The target was an NAD-dependent epimerase from Actinomycetes.

Target sequence: MFVVATPARAIDGKKLIDAVPSLARIARENGVRLSFVGGAASLLVAEGGPRLFDTPEFPAEYKDEAGSHAGVLGLLREQPEGLDWFYVSPAAEFGAWTPGERRGEFRIGGDVLVTDENGKSHIGGDDFAIAYVDEIEQPKHRRARFTVAY

Starting nanobody, numbered sequentially along the chain: EVQLVESGGGLVQAGGSLRLSCAASGFTGSILYMGWYRQAPGKQRVVVASIYVGVRITYSNSVKGRFTISRDNAKNTVYLQMNSLKPEDTAVYYCAKGAWGPSFLGLGGYEYWGQGTQVTVSS

Folding the sequences together gives this model.
Amino acid sequence: MFVVATPARAIDGKKLIDAVPSLARIARENGVRLSFVGGAASLLVAEGGPRLFDTPEFPAEYKDEAGSHAGVLGLLREQPEGLDWFYVSPAAEFGAWTPGERRGEFRIGGDVLVTDENGKSHIGGDDFAIAYVDEIEQPKHRRARFTVAY
Amino acid sequence: EVQLVESGGGLVQAGGSLRLSCAASGFTGSILYMGWYRQAPGKQRVVVASIYVGVRITYSNSVKGRFTISRDNAKNTVYLQMNSLKPEDTAVYYCAKGAWGPSFLGLGGYEYWGQGTQVTVSS
């Protein structure tokens, strides 16, 4: 199992998206599952869109990082069926709650933003990690992106 | 510092209408979330209506079809149009705004609350 949890932005002139073809090839050739801690920006705000990234409310200072994460998902979707991968998007607000929050429960969605009864999309870091480990231990998403939120 | 001020509350007879306004001061950043909540005497504060990332609008079941949330970005103001008011709509109404903040893999936010405006609906 390869777990990729690095920033998508350029570091020393190299971006995560530039490494995806090599990571995918190596994982495929060795029969290793490839997974990414992904971004929320490619999630649709509602059925039919737009993506969070494409809304006027999306902050300009985050666009490079968010765009790179969306690009990683795009490349994964283009990979041949011999590669087993998954990509976990957090909720739109990730880590916005009290540090160490752990509810022990959450909902799983696909490509559309999941919102609670207050109309907010949020998840704590501990519960996001639980959702990630749950997928590793009991695979339910193959060649797919899923999202988690309260 | 950011402050939210609600206005437009008052006394109205059942079946009437009110329009609440929430003006923000001290804030110029991008808005993540705008919402209206209400708190009836002896009850918990509950959501009434919200706009998430300027696109996703949600209403509680008790107000669907009667209330409309909207905004005027030029005035940094969010509105709640309340029609066909009922005595059970009597409450203090609060606005809330979330602002984008730094985050590692998602988008963080800060949450701000107004002081509230009283709405009283008589029989």

All structures and binding outcomes here were computed, not measured in a laboratory.

## Gly106 to Tyr

With Gly106 changed to Tyr in the binder, the complex was predicted to be far less stable. This CDR3 glycine lay lightly against target residues Pro90, Ala91, Ala92 and Phe94. The mutant could not be placed reliably, and a likely reason was that a large ring had no room so close to the target.

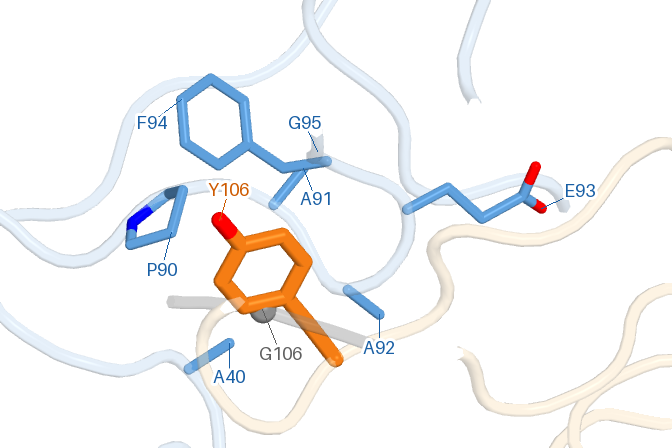
Gly106 to Tyr near target Pro90, Ala92 and Phe94, with the old residue in gray, the new one in orange and target residues in blue. Dashes in these pictures mark polar contacts in a single prediction; the description keeps to bonds found in a majority of the models.

## Leu107 to Phe

Applied to the parent sequence, Leu107 to Phe was predicted to be detrimental to binding. In CDR3, the leucine rested against target Phe58 and Tyr62 and shared a backbone hydrogen bond with target Ala92. The mutant's binding mode was uncertain. Since both side chains are hydrophobic, the difference probably lay in size or shape.

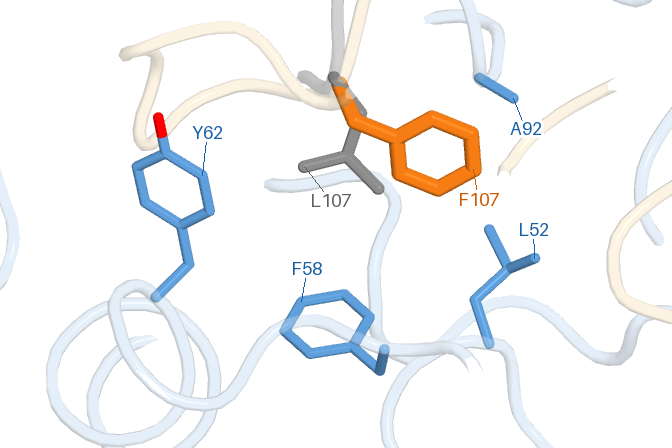
Leu107 to Phe beside target Leu52, Phe58, Tyr62 and Ala92.

## Tyr52 to Ser and Trp100 to Lys

On this prediction, Tyr52 to Ser with Trp100 to Lys made binding much weaker. Tyr52 in CDR2 had nestled among target Ala92, Leu113, Lys120 and Ser121, hydrogen bonding to Glu93 and the Ser121 backbone. Trp100 in CDR3 had contacted target Pro59 and bonded to the Glu57 backbone. No dependable complex emerged, and the costs of losing the two aromatic side chains could not be separated.

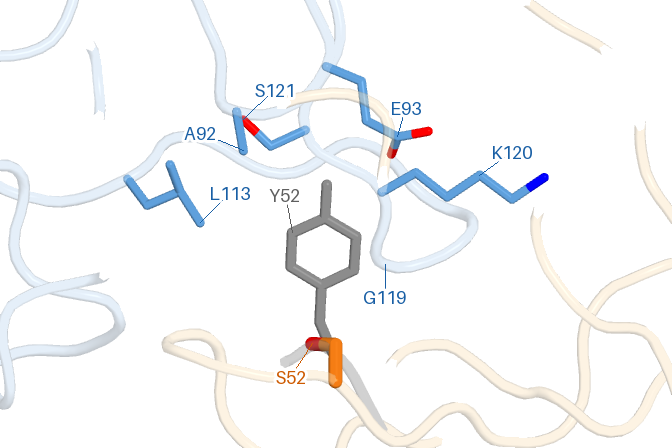
Tyr52 to Ser, overlaid on the parent pose, near target Glu93, Leu113 and Ser121.

## Tyr52 to Leu and Pro102 to Ser

Changing Tyr52 to Leu and Pro102 to Ser brought a large predicted loss in complex formation. Leucine is hydrophobic but cannot supply tyrosine's side-chain hydrogen bonds. Pro102 had only grazed target Tyr62, though its rigid ring may have shaped CDR3. Either change could have mattered, and the new contacts remained unclear.

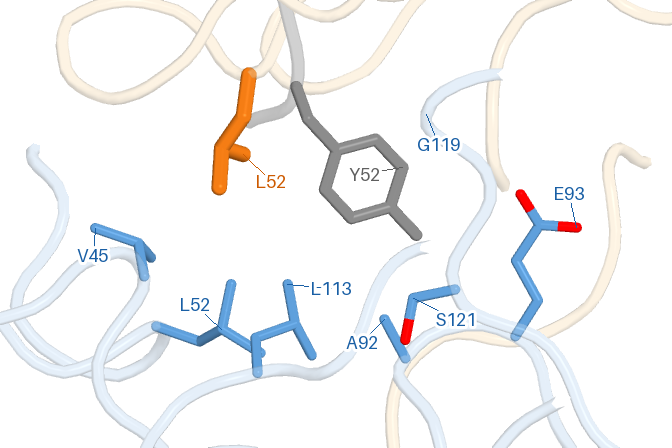
Tyr52 to Leu among target Ala92, Glu93, Leu113 and Ser121.

## Tyr33 to Asp

For the Tyr33 to Asp mutant, modelled binding was worse. The CDR1 tyrosine had leaned on target Lys120 and hydrogen bonded to the Asn118 backbone. An acid near a lysine can be attractive, but aspartate was probably too short to replace these contacts. No trustworthy pose was available to confirm this.

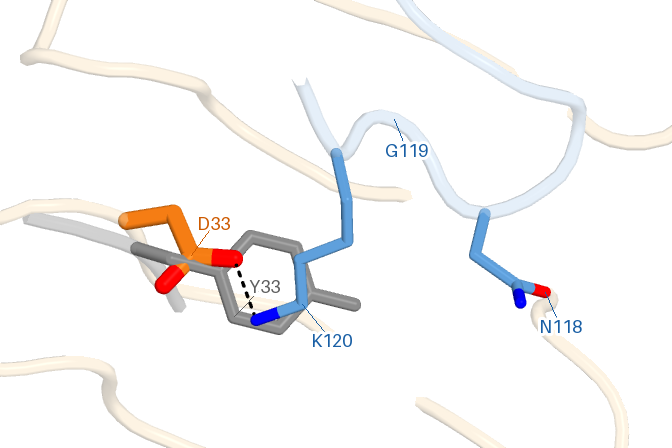
Tyr33 to Asp beside target Asn118, Gly119 and Lys120.

## Tyr33 to Gln and Trp100 to His

Once the binder acquired Tyr33 to Gln and Trp100 to His, the complex was expected to be much less stable. The original residues had bonded to the target backbone at Asn118 and Glu57, respectively. Both replacements can donate hydrogen bonds, yet the mutant found no clear placement, suggesting that reach or ring surface mattered at one or both sites.

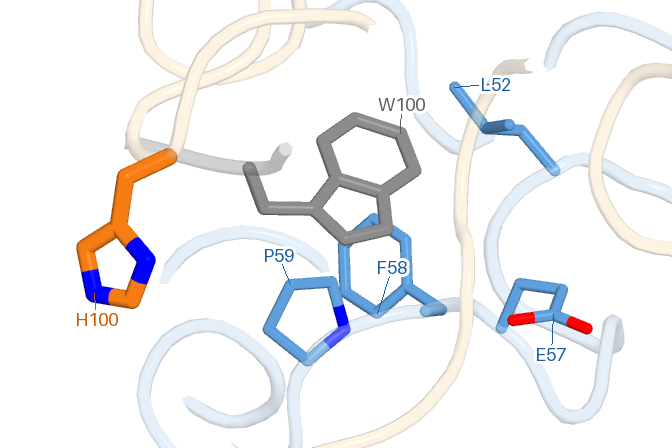
Trp100 to His, overlaid on the parent pose, near target Glu57, Phe58 and Pro59.

## Val55 to Ile

In this binder, Val55 to Ile was predicted to be highly detrimental to binding. The CDR2 valine sat against target Val45 and Pro50. Isoleucine adds just one carbon, so the result hinted at a very tight fit, although the mutant's structure was too uncertain to show a clash.

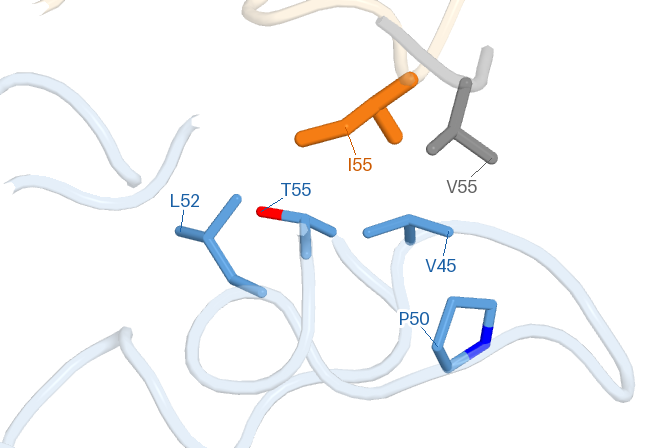
Val55 to Ile next to target Val45, Pro50, Leu52 and Thr55.

## Arg56 to Leu and Pro102 to Val

As computed, Arg56 to Leu with Pro102 to Val made binding far weaker. Arg56 in CDR2 had lain along target Val45 and Thr115, hydrogen bonding to Thr115 and the backbones of Val45 and Leu113. Leucine has no polar group for such a network. The proline change may also have disturbed CDR3, and without a credible pose neither could be singled out.

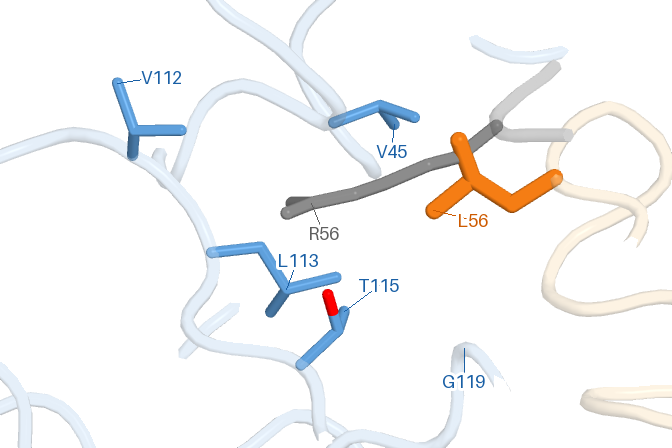
Arg56 to Leu near target Val45, Leu113 and Thr115.

## Val53 to Ala

The predicted consequence of Val53 to Ala was a gain in complex formation. Valine at this CDR2 position touched target Val45 and Leu52, whereas alanine kept only Val45. Losing a contact did not itself explain the gain, but the smaller side chain may have let the loop settle more comfortably. This mutant became the parent sequence.

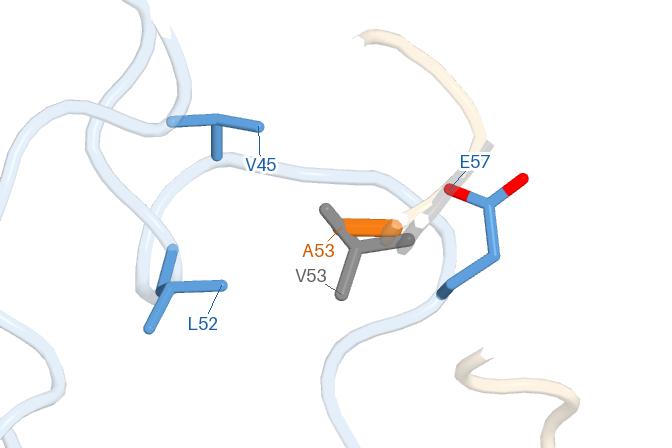
Val53 to Ala beside target Val45, Leu52 and Glu57.

## Met34 to Ser

The Met34 to Ser mutant was predicted to bind about as well as the parent sequence. Neither residue at this CDR1 position made lasting contact with the target. Elsewhere, binder Tyr37 gained a hydrogen bond to the target Asn118 backbone, while binder Leu32 and Tyr52 lost their packing against target Glu93 and Ser121, respectively. The change was not kept.

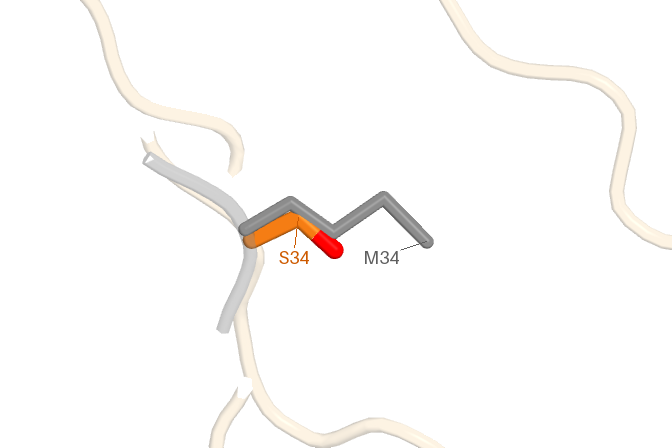
Met34 to Ser, with no target residue close enough to be drawn.

## Tyr52 to Gly

With Tyr52 changed to Gly, the modelled complex was far less stable. Glycine removed the entire side chain that had spanned target Ala92, Glu93, Leu113, Lys120 and Ser121, and the binder no longer had a well-defined position. Made alone, this change pointed to the tyrosine as an anchor.

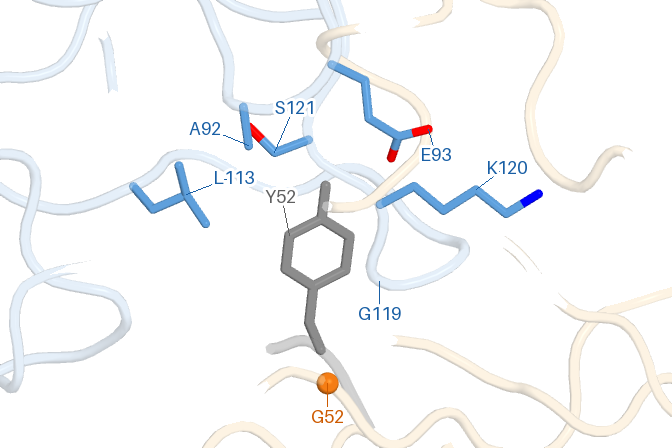
Tyr52 to Gly, overlaid on the parent pose, near target Glu93, Leu113, Lys120 and Ser121.

## Tyr52 to Phe

Applied to the parent sequence, Tyr52 to Phe was predicted to harm binding severely. The ring still met target Ala92, Leu113 and Ser121, but the hydrogen bonds to Glu93 and the Ser121 backbone disappeared, as did the Lys120 contact. A new bond from binder Tyr37 to the target Asn118 backbone did not compensate. Because phenylalanine lacks only the hydroxyl, that group appeared central to the tyrosine's role.

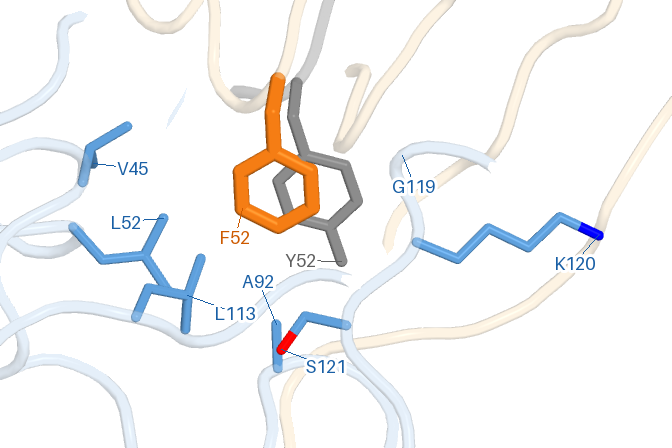
Tyr52 to Phe among target Ala92, Leu113, Lys120 and Ser121.

## Leu107 to Phe and Glu111 to Arg

On this prediction, Leu107 to Phe with Glu111 to Arg made binding much weaker. Phe107 kept its contacts with target Phe58 and Ala92 but traded Tyr62 for Ala41. Further along CDR3, Glu111 had formed a salt bridge with target Lys120. Arginine put a positive charge there instead, and binder Tyr33 also lost contact with that lysine. Repulsion plausibly contributed, though the phenylalanine had already been unfavorable alone.

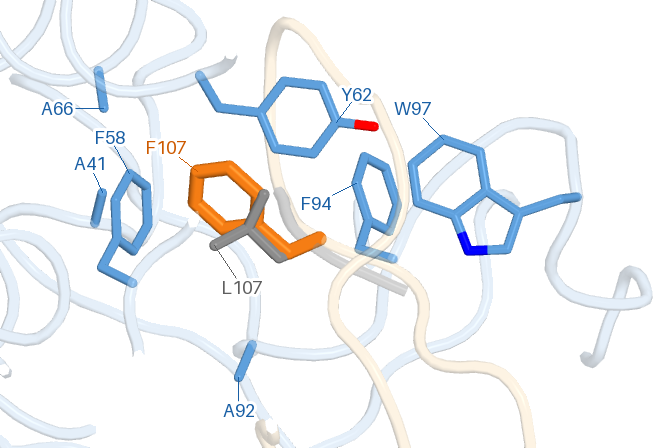
Leu107 to Phe in the double mutant, near target Ala41, Phe58, Tyr62 and Ala92.

## Gly98 to Arg

Changing Gly98 to Arg produced a computed gain in binding. The CDR3 glycine had no persistent target contact, while arginine lay against target Glu93 and formed a salt bridge with it. Binder Tyr33 also picked up target Gly119. These additions apparently outweighed the new positive charge's proximity to target Lys120. The change joined Ala53 in the parent sequence.

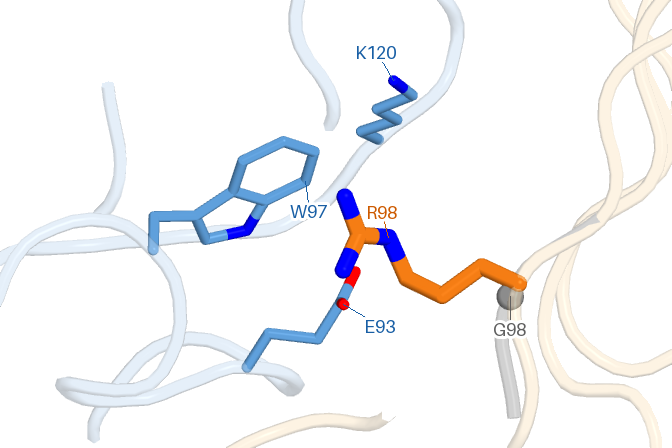
Gly98 to Arg near target Glu93, Trp97 and Lys120.

## Ser50 to Gln

For the Ser50 to Gln mutant, predicted binding was far worse. The small CDR2 serine only brushed target Asn118 and Gly119. The mutant's contacts could not be established, but the longer glutamine may have crowded this target loop. A light contact need not mean there is space to fill.

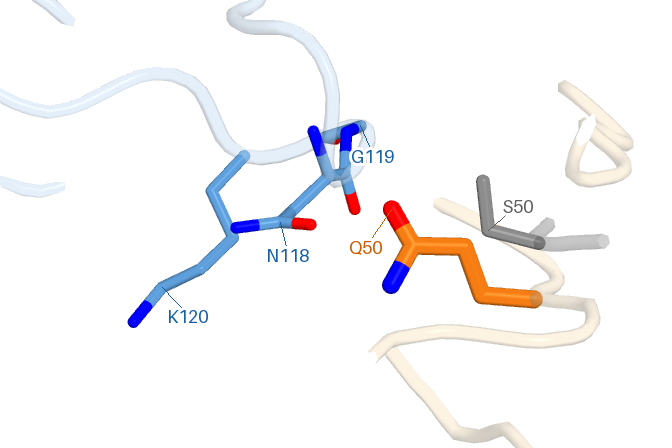
Ser50 to Gln beside target Asn118, Gly119 and Lys120.

## Glu111 to Leu

When the binder acquired Glu111 to Leu, the complex was predicted to be much less stable. The salt bridge with target Lys120 gave way to a glancing contact, and binder Leu32 and Tyr33 lost their packing against target Glu93 and Gly119, respectively. New contacts from binder Tyr52, Asn73 and Ser103 did not offset this. The negative charge seemed important, perhaps especially with binder Arg98 now near the same lysine.

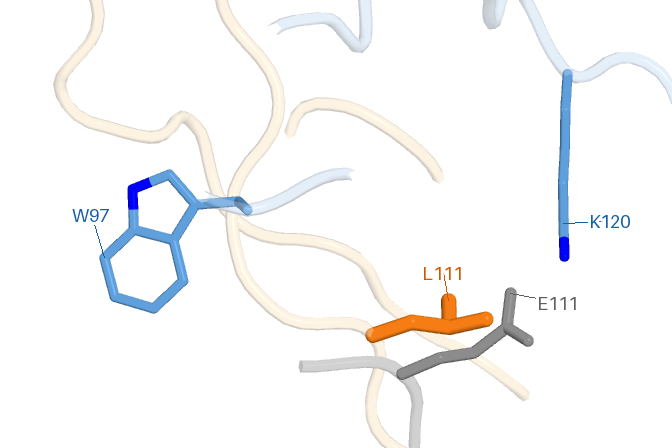
Glu111 to Leu near target Trp97 and Lys120.

## Ser103 to Gly and Phe104 to Gly

Applied together, Ser103 to Gly and Phe104 to Gly were predicted to be beneficial for binding. In the parent sequence, the Ser103 backbone bonded to target Tyr62 and Phe104 rested on target Glu65. The glycines only skimmed this helical region.

Elsewhere, binder Tyr37, Tyr52 and Leu105 gained packing against target Asn118, Glu93 and Val37, respectively. Binder Arg98 no longer sat close to target Lys120, although binder Leu32 lost contact with target Glu93. A more flexible, less bulky CDR3 may have helped the interface settle, but neither change could be credited alone. Both were kept.

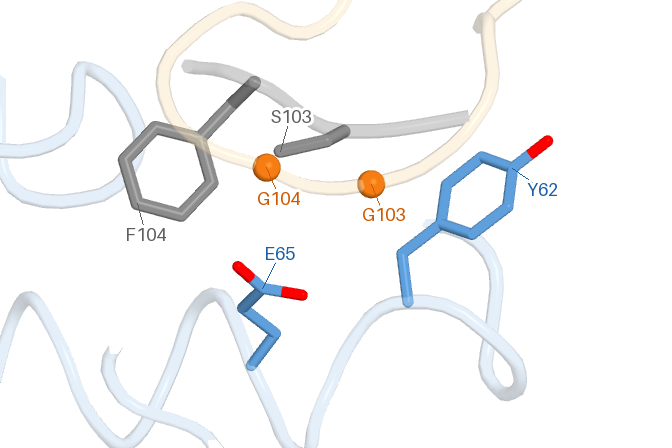
Ser103 to Gly and Phe104 to Gly near target Tyr62 and Glu65, with the previous binder overlaid on the new pose.

## The resulting binder

The best design combined Val53 to Ala, Gly98 to Arg, Ser103 to Gly and Phe104 to Gly. It was predicted to bind far better than the starting nanobody, with a confidently modelled interface.

Final sequence: EVQLVESGGGLVQAGGSLRLSCAASGFTGSILYMGWYRQAPGKQRVVVASIYAGVRITYSNSVKGRFTISRDNAKNTVYLQMNSLKPEDTAVYYCAKRAWGPGGLGLGGYEYWGQGTQVTVSS

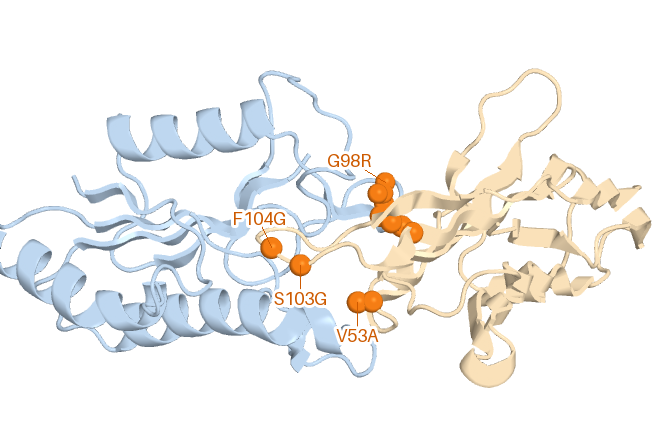
The final complex, with the target in pale blue, the binder in pale orange and side chains that differ from the start as orange spheres.

The predictions favored a binder that gripped the target around Ala92, Glu93 and Lys120 with both packing and polar bonds. Binder position 52 called for tyrosine, hydroxyl included, and tyrosine also outperformed aspartate at 33. Complementary charges were preferred, with binder Arg98 facing target Glu93 and binder Glu111 facing target Lys120. Binder Arg56 and Trp100 supplied hydrogen bonds to the target backbone, although each was only ever replaced alongside another change.

Around those anchors, the predictions favored modest side chains on the binder: serine at 50, alanine at 53 and valine at 55, with glycines at 103, 104 and 106 beside the hydrophobic contacts of Leu105 and Leu107. They argued against adding bulk at 50, 55, 106 or 107, removing the negative charge at 111, and giving up the tyrosine at 52, even for phenylalanine.